# Editing a minibinder against an AraC family transcriptional regulator

The target is an AraC family transcriptional regulator from *Paraburkholderia phenoliruptrix*.

Target sequence: MTLHQAFWHGGAPFGCALAQQIFAVPEYHWTLSEVAQAVGTDTGTLQMRLFREAYSFASSLKRCRMLRLFLSALSEDIPPPDLSPSVRNPHRLDSMFKAAFQTRLTIIEQCRLPTLTERSMKRTGNEFQMRNAPDVVSIKSR

Starting binder: KLKITAEELIKVAEDQGEPSYEHLLEIFEQLEKEYKDSDDEDDKEYYKKVKIIKKAAKNFLKN

This is the structural model for those sequences.
């Protein structure tokens, strides 16, 4: 569903569709005017629509970006979004993350854990030796 | 809902707009229980890490 379709013809709140697009491409330079243009309205109308739905464009953008950083940090296999073009200095991202999560991104990165599947197999599989090691499918890669 | 990776959480959020924060905490609570009840000394370190992650997720949900 396009943002235009969600704004004029969608059954769900527009703020949800917008958050969905922001979360999918958090690096994109999202602006209120660009979204208003994409749905064929002015920024005042768009802001009022979001306000009536209890959404804020600025708040949604920040929350989606911060949550995306958090989730990416939980796995070394997931590249973090490059949000550095979206801020004037690199310390701003650290401040925003700390405000959202009350900890630092680097601390979360140090807390990466094996998946539950890998951990469960390690605990029970240490004694279960029927599995050879065909290792194209690493247990660690889940 | 036995096994959810960060990749699966991102995909769910992309498909649904906002990720289910309750689902996020449920995963970390399940992991916390698994590591807390373990006799393995390595799991004590994982337990500490899960607690840090869970606390961060809770703080995010409050605001």
């Amino acid at each position: 569903m396009t943002l235009h379709q969600a704004f004029w013809h969608g059954g769900a709140p527009f703020g949800c569709a917008l958050a969905q697009q922001i979360f999918a491409v958090p690096e994109y330079h999202w602006t209120l005017s660009e979204v208003a243009q994409a749905v064929g309205t002015d920024t005042g109308t768009l802001q009022m629509r979001l306000f009536r739905e209890a959404y804020s464009f600025a708040s949604s953008l920040k929350r989606c970006r911060m949550l995306r950083l958090f989730l990416s940090a939980l796995s070394e296999d997931i590249p973090p979004p490059d949000l550095s073009p979206s801020v004037r200095n690199p310390h701003r991202l650290d401040s925003m993350f700390k405000a959202a999560f009350q900890t630092r991104l680097t601390i979360i990165e140090q807390c990466r854990l094996p998946t539950l599947t890998e951990r469960s197999m390690k605990r029970t599989g240490n004694e279960f030796q029927m599995r050879n090691a065909p290792d194209v499918v690493s247990i660690k890669s889940r | 809902k036995l096994k959810i990776t960060a990749e699966e959480l991102i995909k769910v959020a992309e498909d649904q707009g906002e990720p289910s924060y309750e689902h996020l905490l449920e995963i970390f609570e399940q992991l916390e229980k698994e590591y807390k009840d373990s006799d393995d000394e390595d799991d004590k370190e994982y337990y500490k890490k899960v607690k840090i992650i869970k606390k961060a997720a809770k703080n995010f949900l409050k605001n």

All structures here are computer models, and all binding effects are predicted from them rather than measured.

## Helices 3 and 1

The first variant makes A57→R in the binder's helix 3, where alanine only grazes target F70. This edit is predicted to disfavor binding. Arginine finds no lasting partner, and the binder moves, losing contacts with target L71, I78 and T115. A long, charged side chain probably fits poorly beside the aromatic ring. The starting design remains the template, the running best on which each variant is built.

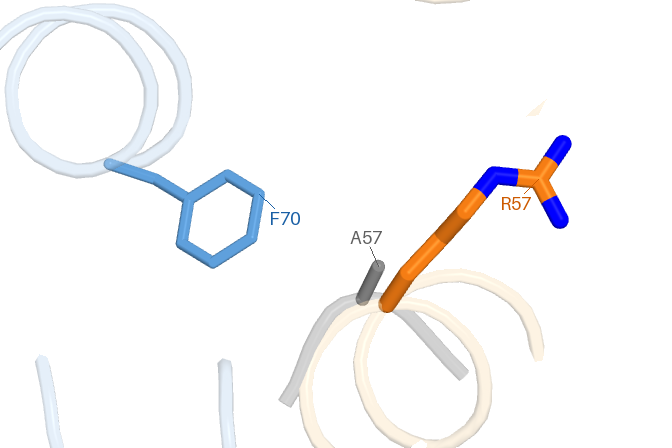
A57→R beside target F70, with the old side chain in gray, the new one in orange and the target's residues in blue. Throughout, dashed lines are the polar contacts of just the one model drawn; the text follows the consensus of the predictions, so the two can differ.

K11→E reverses the charge of a helix 1 residue that has no stable hold on the target. When it is applied, binding should strengthen. E11 forms a salt bridge with target R123, and as the binder resettles, its A6 gains a backbone hydrogen bond to target L116 and its L24 reaches target L71. An acid likely suits this basic stretch of the target. The variant becomes the template.

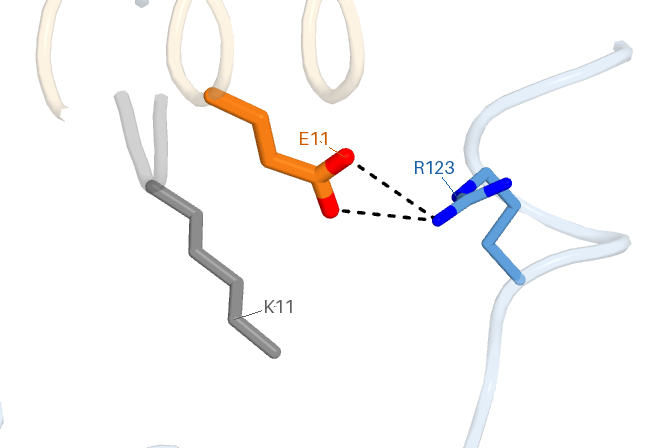
K11→E with target R123.

I10→Y replaces a helix 1 isoleucine nestled among target F23, R68, L71 and I78. The predicted effect is strongly unfavorable. Tyrosine touches the same residues, but the binder is displaced, and its L24 parts from target L71. The ring may be too bulky to let the helix sit as before.

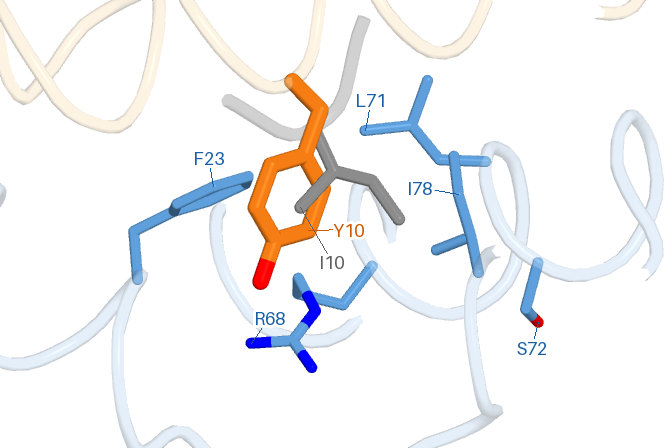
I10→Y among target F23, R68, L71, S72 and I78.

## Helix 2 and its neighbors

Y21→W + L31→D changes a binder loop residue resting against target L67 and a helix 2 residue that brushes target L113. The pair is predicted to disfavor binding. W21 reaches both L67 and L71 on the target, D31 has no regular partner, and helix 1 loses its contact with target R68. Either the larger ring or a charge in a nonpolar setting could be responsible.

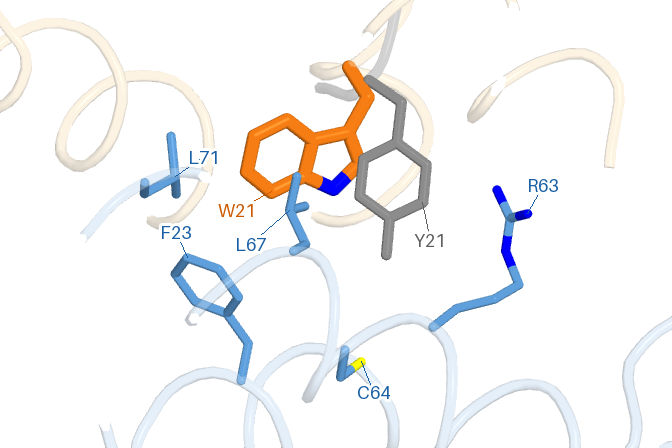
Y21→W near target F23, R63, L67 and L71.

E11→R + F28→L alters the binder's acid paired with target R123 and its helix 2 ring lying against target F70 and L74. With both applied, binding should weaken. Neither new side chain keeps a dependable contact. Arginine cannot replace an acid opposite another arginine, and leucine may be too small to reach, but their shares of the loss cannot be separated.

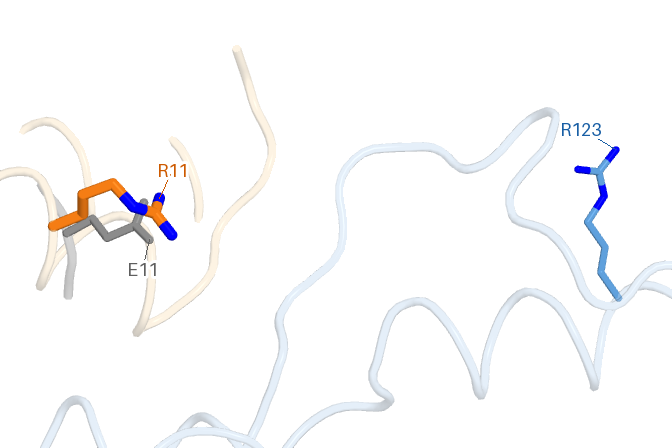
E11→R with target R123.

A6→Y + I10→G edits helix 1 twice. A6 sits against target L74 and bonds through its backbone to target L116, while I10 lies among target F23, R68, L71 and I78. The prediction is strongly unfavorable. Y6 merely skims target S75, and G10 gives up the isoleucine's contacts. The pair plausibly crowds one site while emptying another, and glycine also tends to destabilize helices.

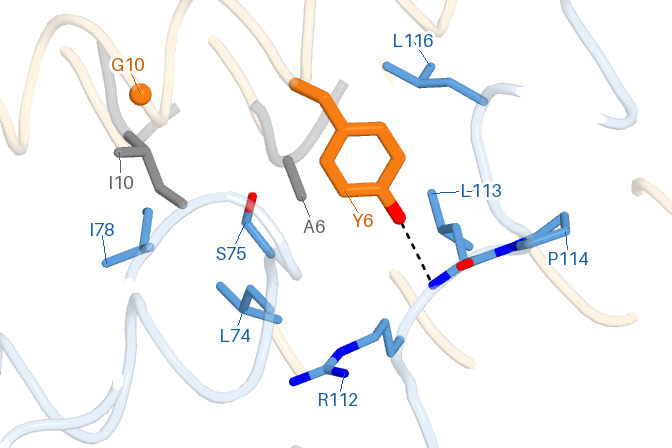
A6→Y + I10→G near target L74, S75, I78 and L116.

In E8→N + N59→Y, the helix 1 glutamate has only slight contact with target R123. The helix 3 asparagine lies against target F101 and Q102 and hydrogen-bonds to the F101 backbone. These edits are predicted to disfavor binding. N8 is left without a partner, while Y59 adds target A100 and trades the backbone bond for one to Q102. Losing that backbone bond, or an acid near a basic surface, may outweigh the added contact.

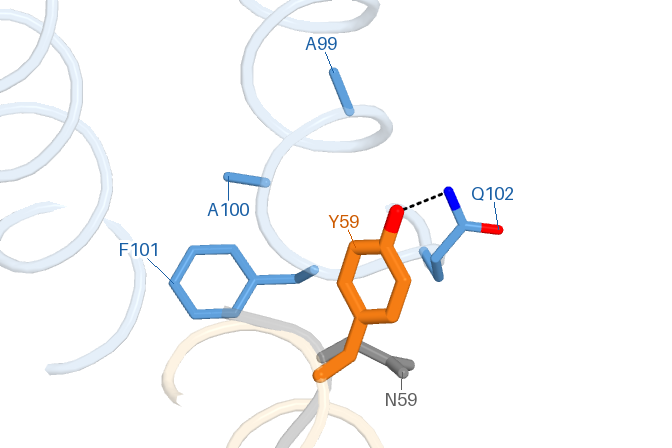
N59→Y beside target A99, A100, F101 and Q102.

Y35→P replaces a helix 2 tyrosine in light contact with target L113 and T115. Once it is applied, binding should weaken sharply. Proline makes no persistent contact, and the binder shifts, bringing its E7 near the like-charged target D77. Since proline lacks the backbone NH a helix needs, the likely cause is a distorted fold more than the loss of a marginal contact.

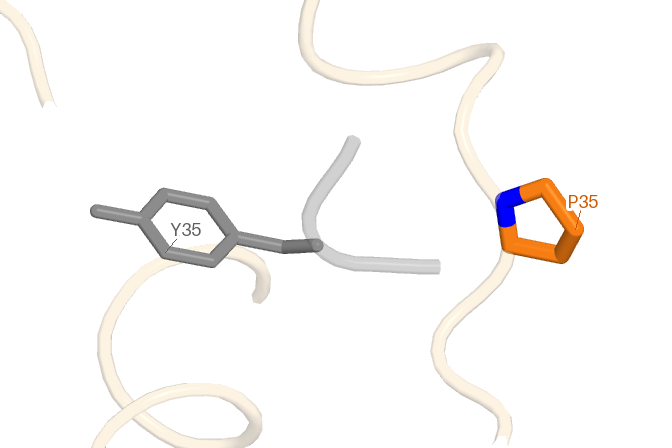
Y35→P, with the old binder superimposed on the new pose and no target residue near enough to draw.

F28→K swaps the helix 2 ring that meets target F70 and L74 for a flexible cation. The computed effect is strongly unfavorable. Lysine holds neither residue, and a new salt bridge from binder D43 to target R119 does not make up for it. Leucine also lost these contacts, suggesting that the ring's size and shape matter in this template.

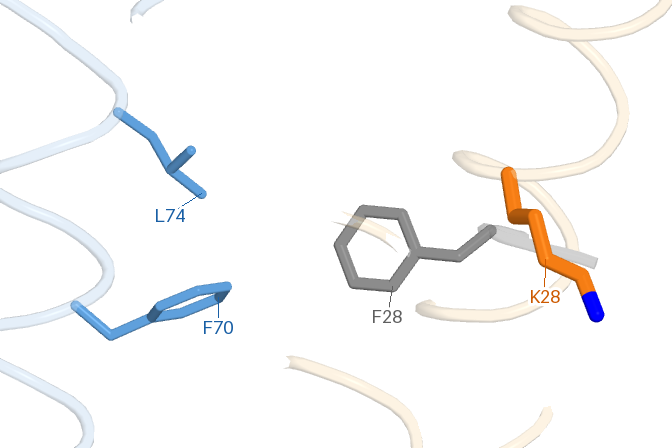
F28→K with target F70 and L74.

L9→W + Y46→F changes a helix 1 leucine touching target L71 and a helix 3 tyrosine touching target L113 and P114. The combination is predicted to disfavor binding strongly. W9 meets target L67 instead, F46 exchanges target P114 for L116, and helix 1 loses target L74 and I78. Tryptophan's bulk may lever the helix away, though the missing tyrosine hydroxyl could also matter.

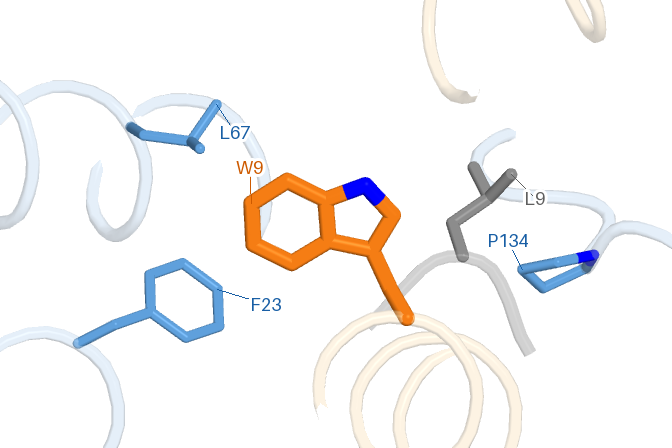
L9→W near target F23, L67 and P134, with the old binder superimposed on the new pose.

## The C-terminal end and helix 1

Q16→K + N63→Y edits a helix 1 residue at the fringe of target Q20 and the binder's terminal residue, which hydrogen-bonds to the backbone of target A99 and A100. With these applied, binding should stay about the same. K16 remains peripheral, while Y63 gives up the hydrogen bonds and spreads over target K62, R63, M66, A99 and A100. Packing may roughly offset the lost polar bonds. The template is unchanged.

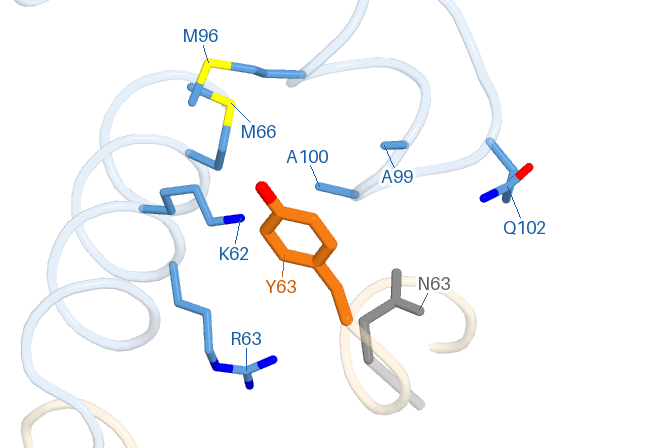
N63→Y near target K62, R63, M66, A99 and A100.

I10→L substitutes an isomer for the binder residue among target F23, R68, L71 and I78. The predicted result is unfavorable. Leucine keeps the hydrophobic partners but misses R68, and binder D15 loses a hydrogen bond to target Q20. Together with the tyrosine and glycine variants, this suggests that shape matters here as well as hydrophobicity.

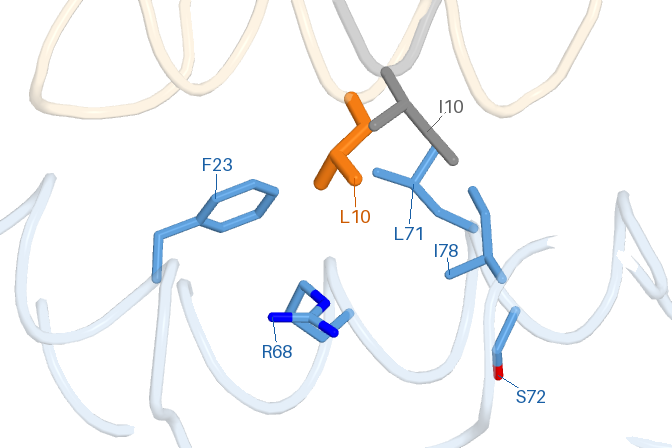
I10→L among target F23, R68, L71, S72 and I78.

F60→V shrinks a helix 3 residue that lies against target R63, L67 and F101 and makes backbone hydrogen bonds to R63 and A100. The edit is predicted to have a roughly neutral influence on binding. Valine touches only target A100 and F101, while the binder's N-terminal loop gains contacts with target P114, T115 and L116. The ring appears dispensable, perhaps because the repositioned binder compensates elsewhere. The template keeps F60.

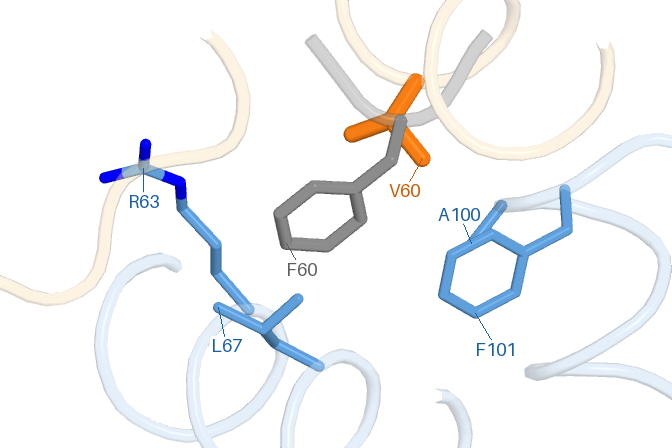
F60→V with target R63, L67, A100 and F101.

A6→L enlarges the helix 1 alanine that touches target L74 and shares a backbone hydrogen bond with target L116. When it is applied, binding should weaken. Leucine retains L74, but that bond disappears, as do the contacts of binder E7 with target I78 and binder I10 with target R68. As the tyrosine variant also hints, a small side chain may let this helix approach more closely.

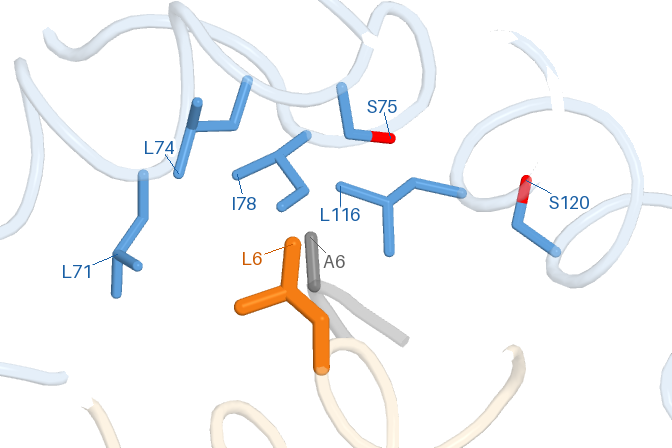
A6→L near target L71, L74, S75, I78 and L116.

A56→G + F60→L trims two helix 3 residues. A56 contacts target F70 and F101, and F60 contacts target R63, L67 and F101, with backbone bonds to R63 and A100. The prediction is favorable. G56 has only faint contacts, while L60 keeps the ring's packing partners and the A100 bond. The binder reseats, with its K3 on target P114 and its T5 on target L116, although A6 loses its backbone bond.

Less bulk may allow a better overall fit, but neither edit is tested alone, so the credit is shared. Both join K11→E in the new template.

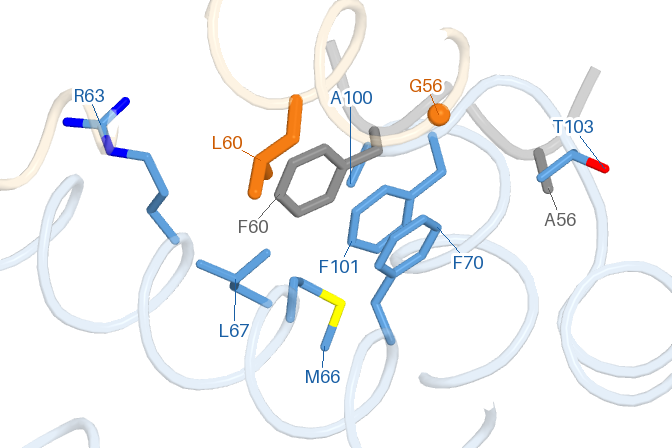
A56→G + F60→L near target R63, L67, F70, A100 and F101.

## Helices 2 and 3 and the N-terminal loop

I27→L + I53→V changes a helix 2 residue touching target I139 and a helix 3 residue spanning target F70, L74, C111 and L113. The pair is predicted to disfavor binding. L27 no longer holds I139, and V53 reaches only F70 and L74. Both edits remove hydrophobic contact, so either could account for the decline.

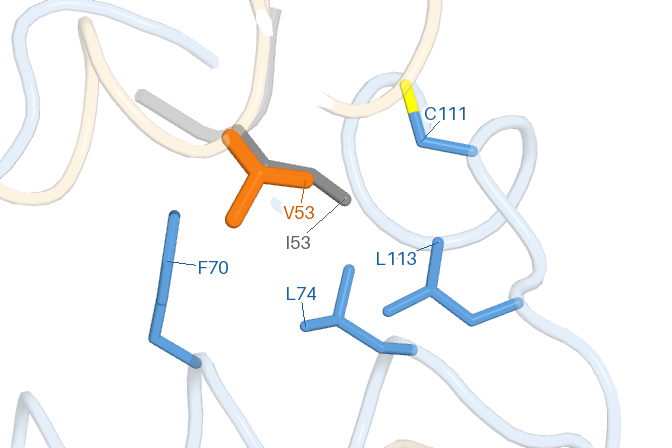
I53→V, made together with I27→L, beside target F70, L74, C111 and L113.

In K3→E + N59→L, the binder's loop lysine touches target P114, makes a backbone bond to target R119 and sits near the like-charged target K122. N59 still hydrogen-bonds to the backbone of target F101. With both edits applied, binding should weaken greatly. E3 gains a salt bridge to K122, but L59 keeps only its packing against target F101 and Q102, and binder I10 loses target F23. The lost hydrogen bond is a plausible cause, since N59→Y also removed it, though neither variant isolates position 59.

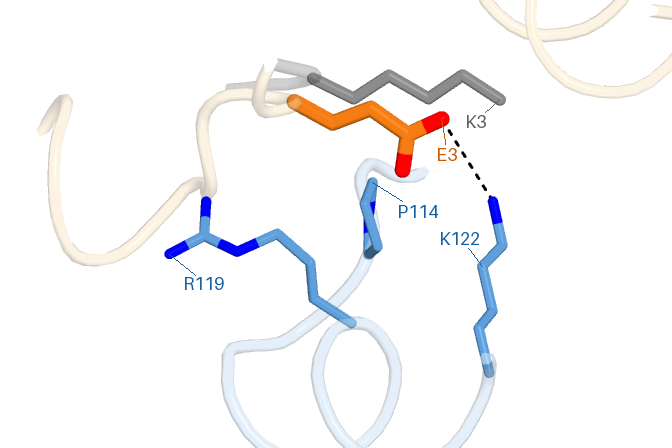
K3→E with target P114, R119 and K122.

L24→F enlarges a helix 2 leucine resting against target L67. The computed effect is unfavorable. Phenylalanine keeps L67 and adds target L71, so the contacts do not explain the result.

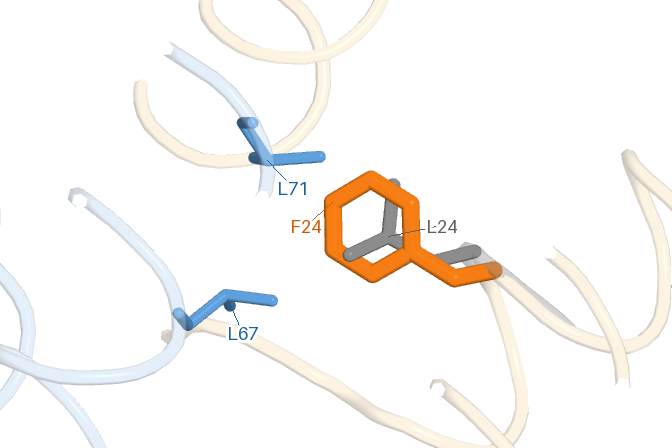
L24→F with target L67 and L71.

I53→V, now on its own, shortens the binder side chain that spans target F70, L74, C111 and L113. It is predicted to disfavor binding. Valine again loses C111 and L113, suggesting that isoleucine's extra carbon is needed to bridge the patch. This edit is therefore enough to cause a decline without I27→L.

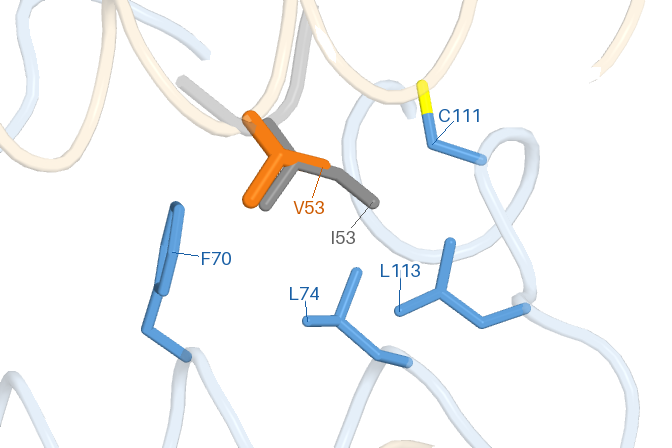
I53→V alone, beside target F70, L74, C111 and L113.

## What the target asks of a binder

The best design carries K11→E + A56→G + F60→L. It is predicted to bind far better than the starting design, and its interface is modelled with confidence.

Final binder: KLKITAEELIEVAEDQGEPSYEHLLEIFEQLEKEYKDSDDEDDKEYYKKVKIIKKGAKNLLKN

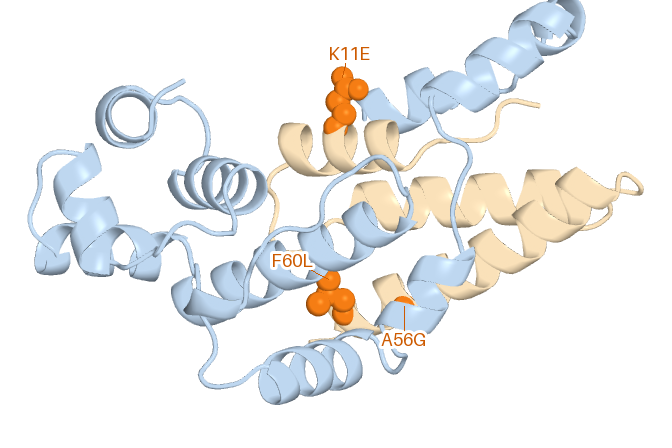
The final complex, with the target in pale blue, the binder in pale orange and the side chains that differ from the start as orange spheres.

The predictions favor closely fitted hydrophobic side chains over the target surface formed by F23, L67, F70, L71, L74, I78, C111 and L113. On the binder, that means isoleucine at 10 and 53, leucine at 24 and a small residue at 6. L9 and Y46 also carry the interface, though they are only edited together. F28 is preferred in the template where it is tested, but is not among the final model's contacts.

Near target F101, the predictions favor glycine at binder position 56 together with leucine at 60 and, less certainly, an asparagine at 59 that can bond to the target backbone.

At the basic edge, they favor an acid at binder position 11. Its partner changes from target R123 to K140 in the final model, while binder E8 and E26 pair with target R119 and R142. Charge matching across the region may thus matter more than any one pairing.

The predictions argue against extra bulk at binder positions 6, 10 and 24, shortening I53, positive charge at 28 or 57, and proline at 35 in helix 2. They also caution against judging an edit by one new contact, because an added salt bridge or wider packing can accompany weaker predicted binding overall.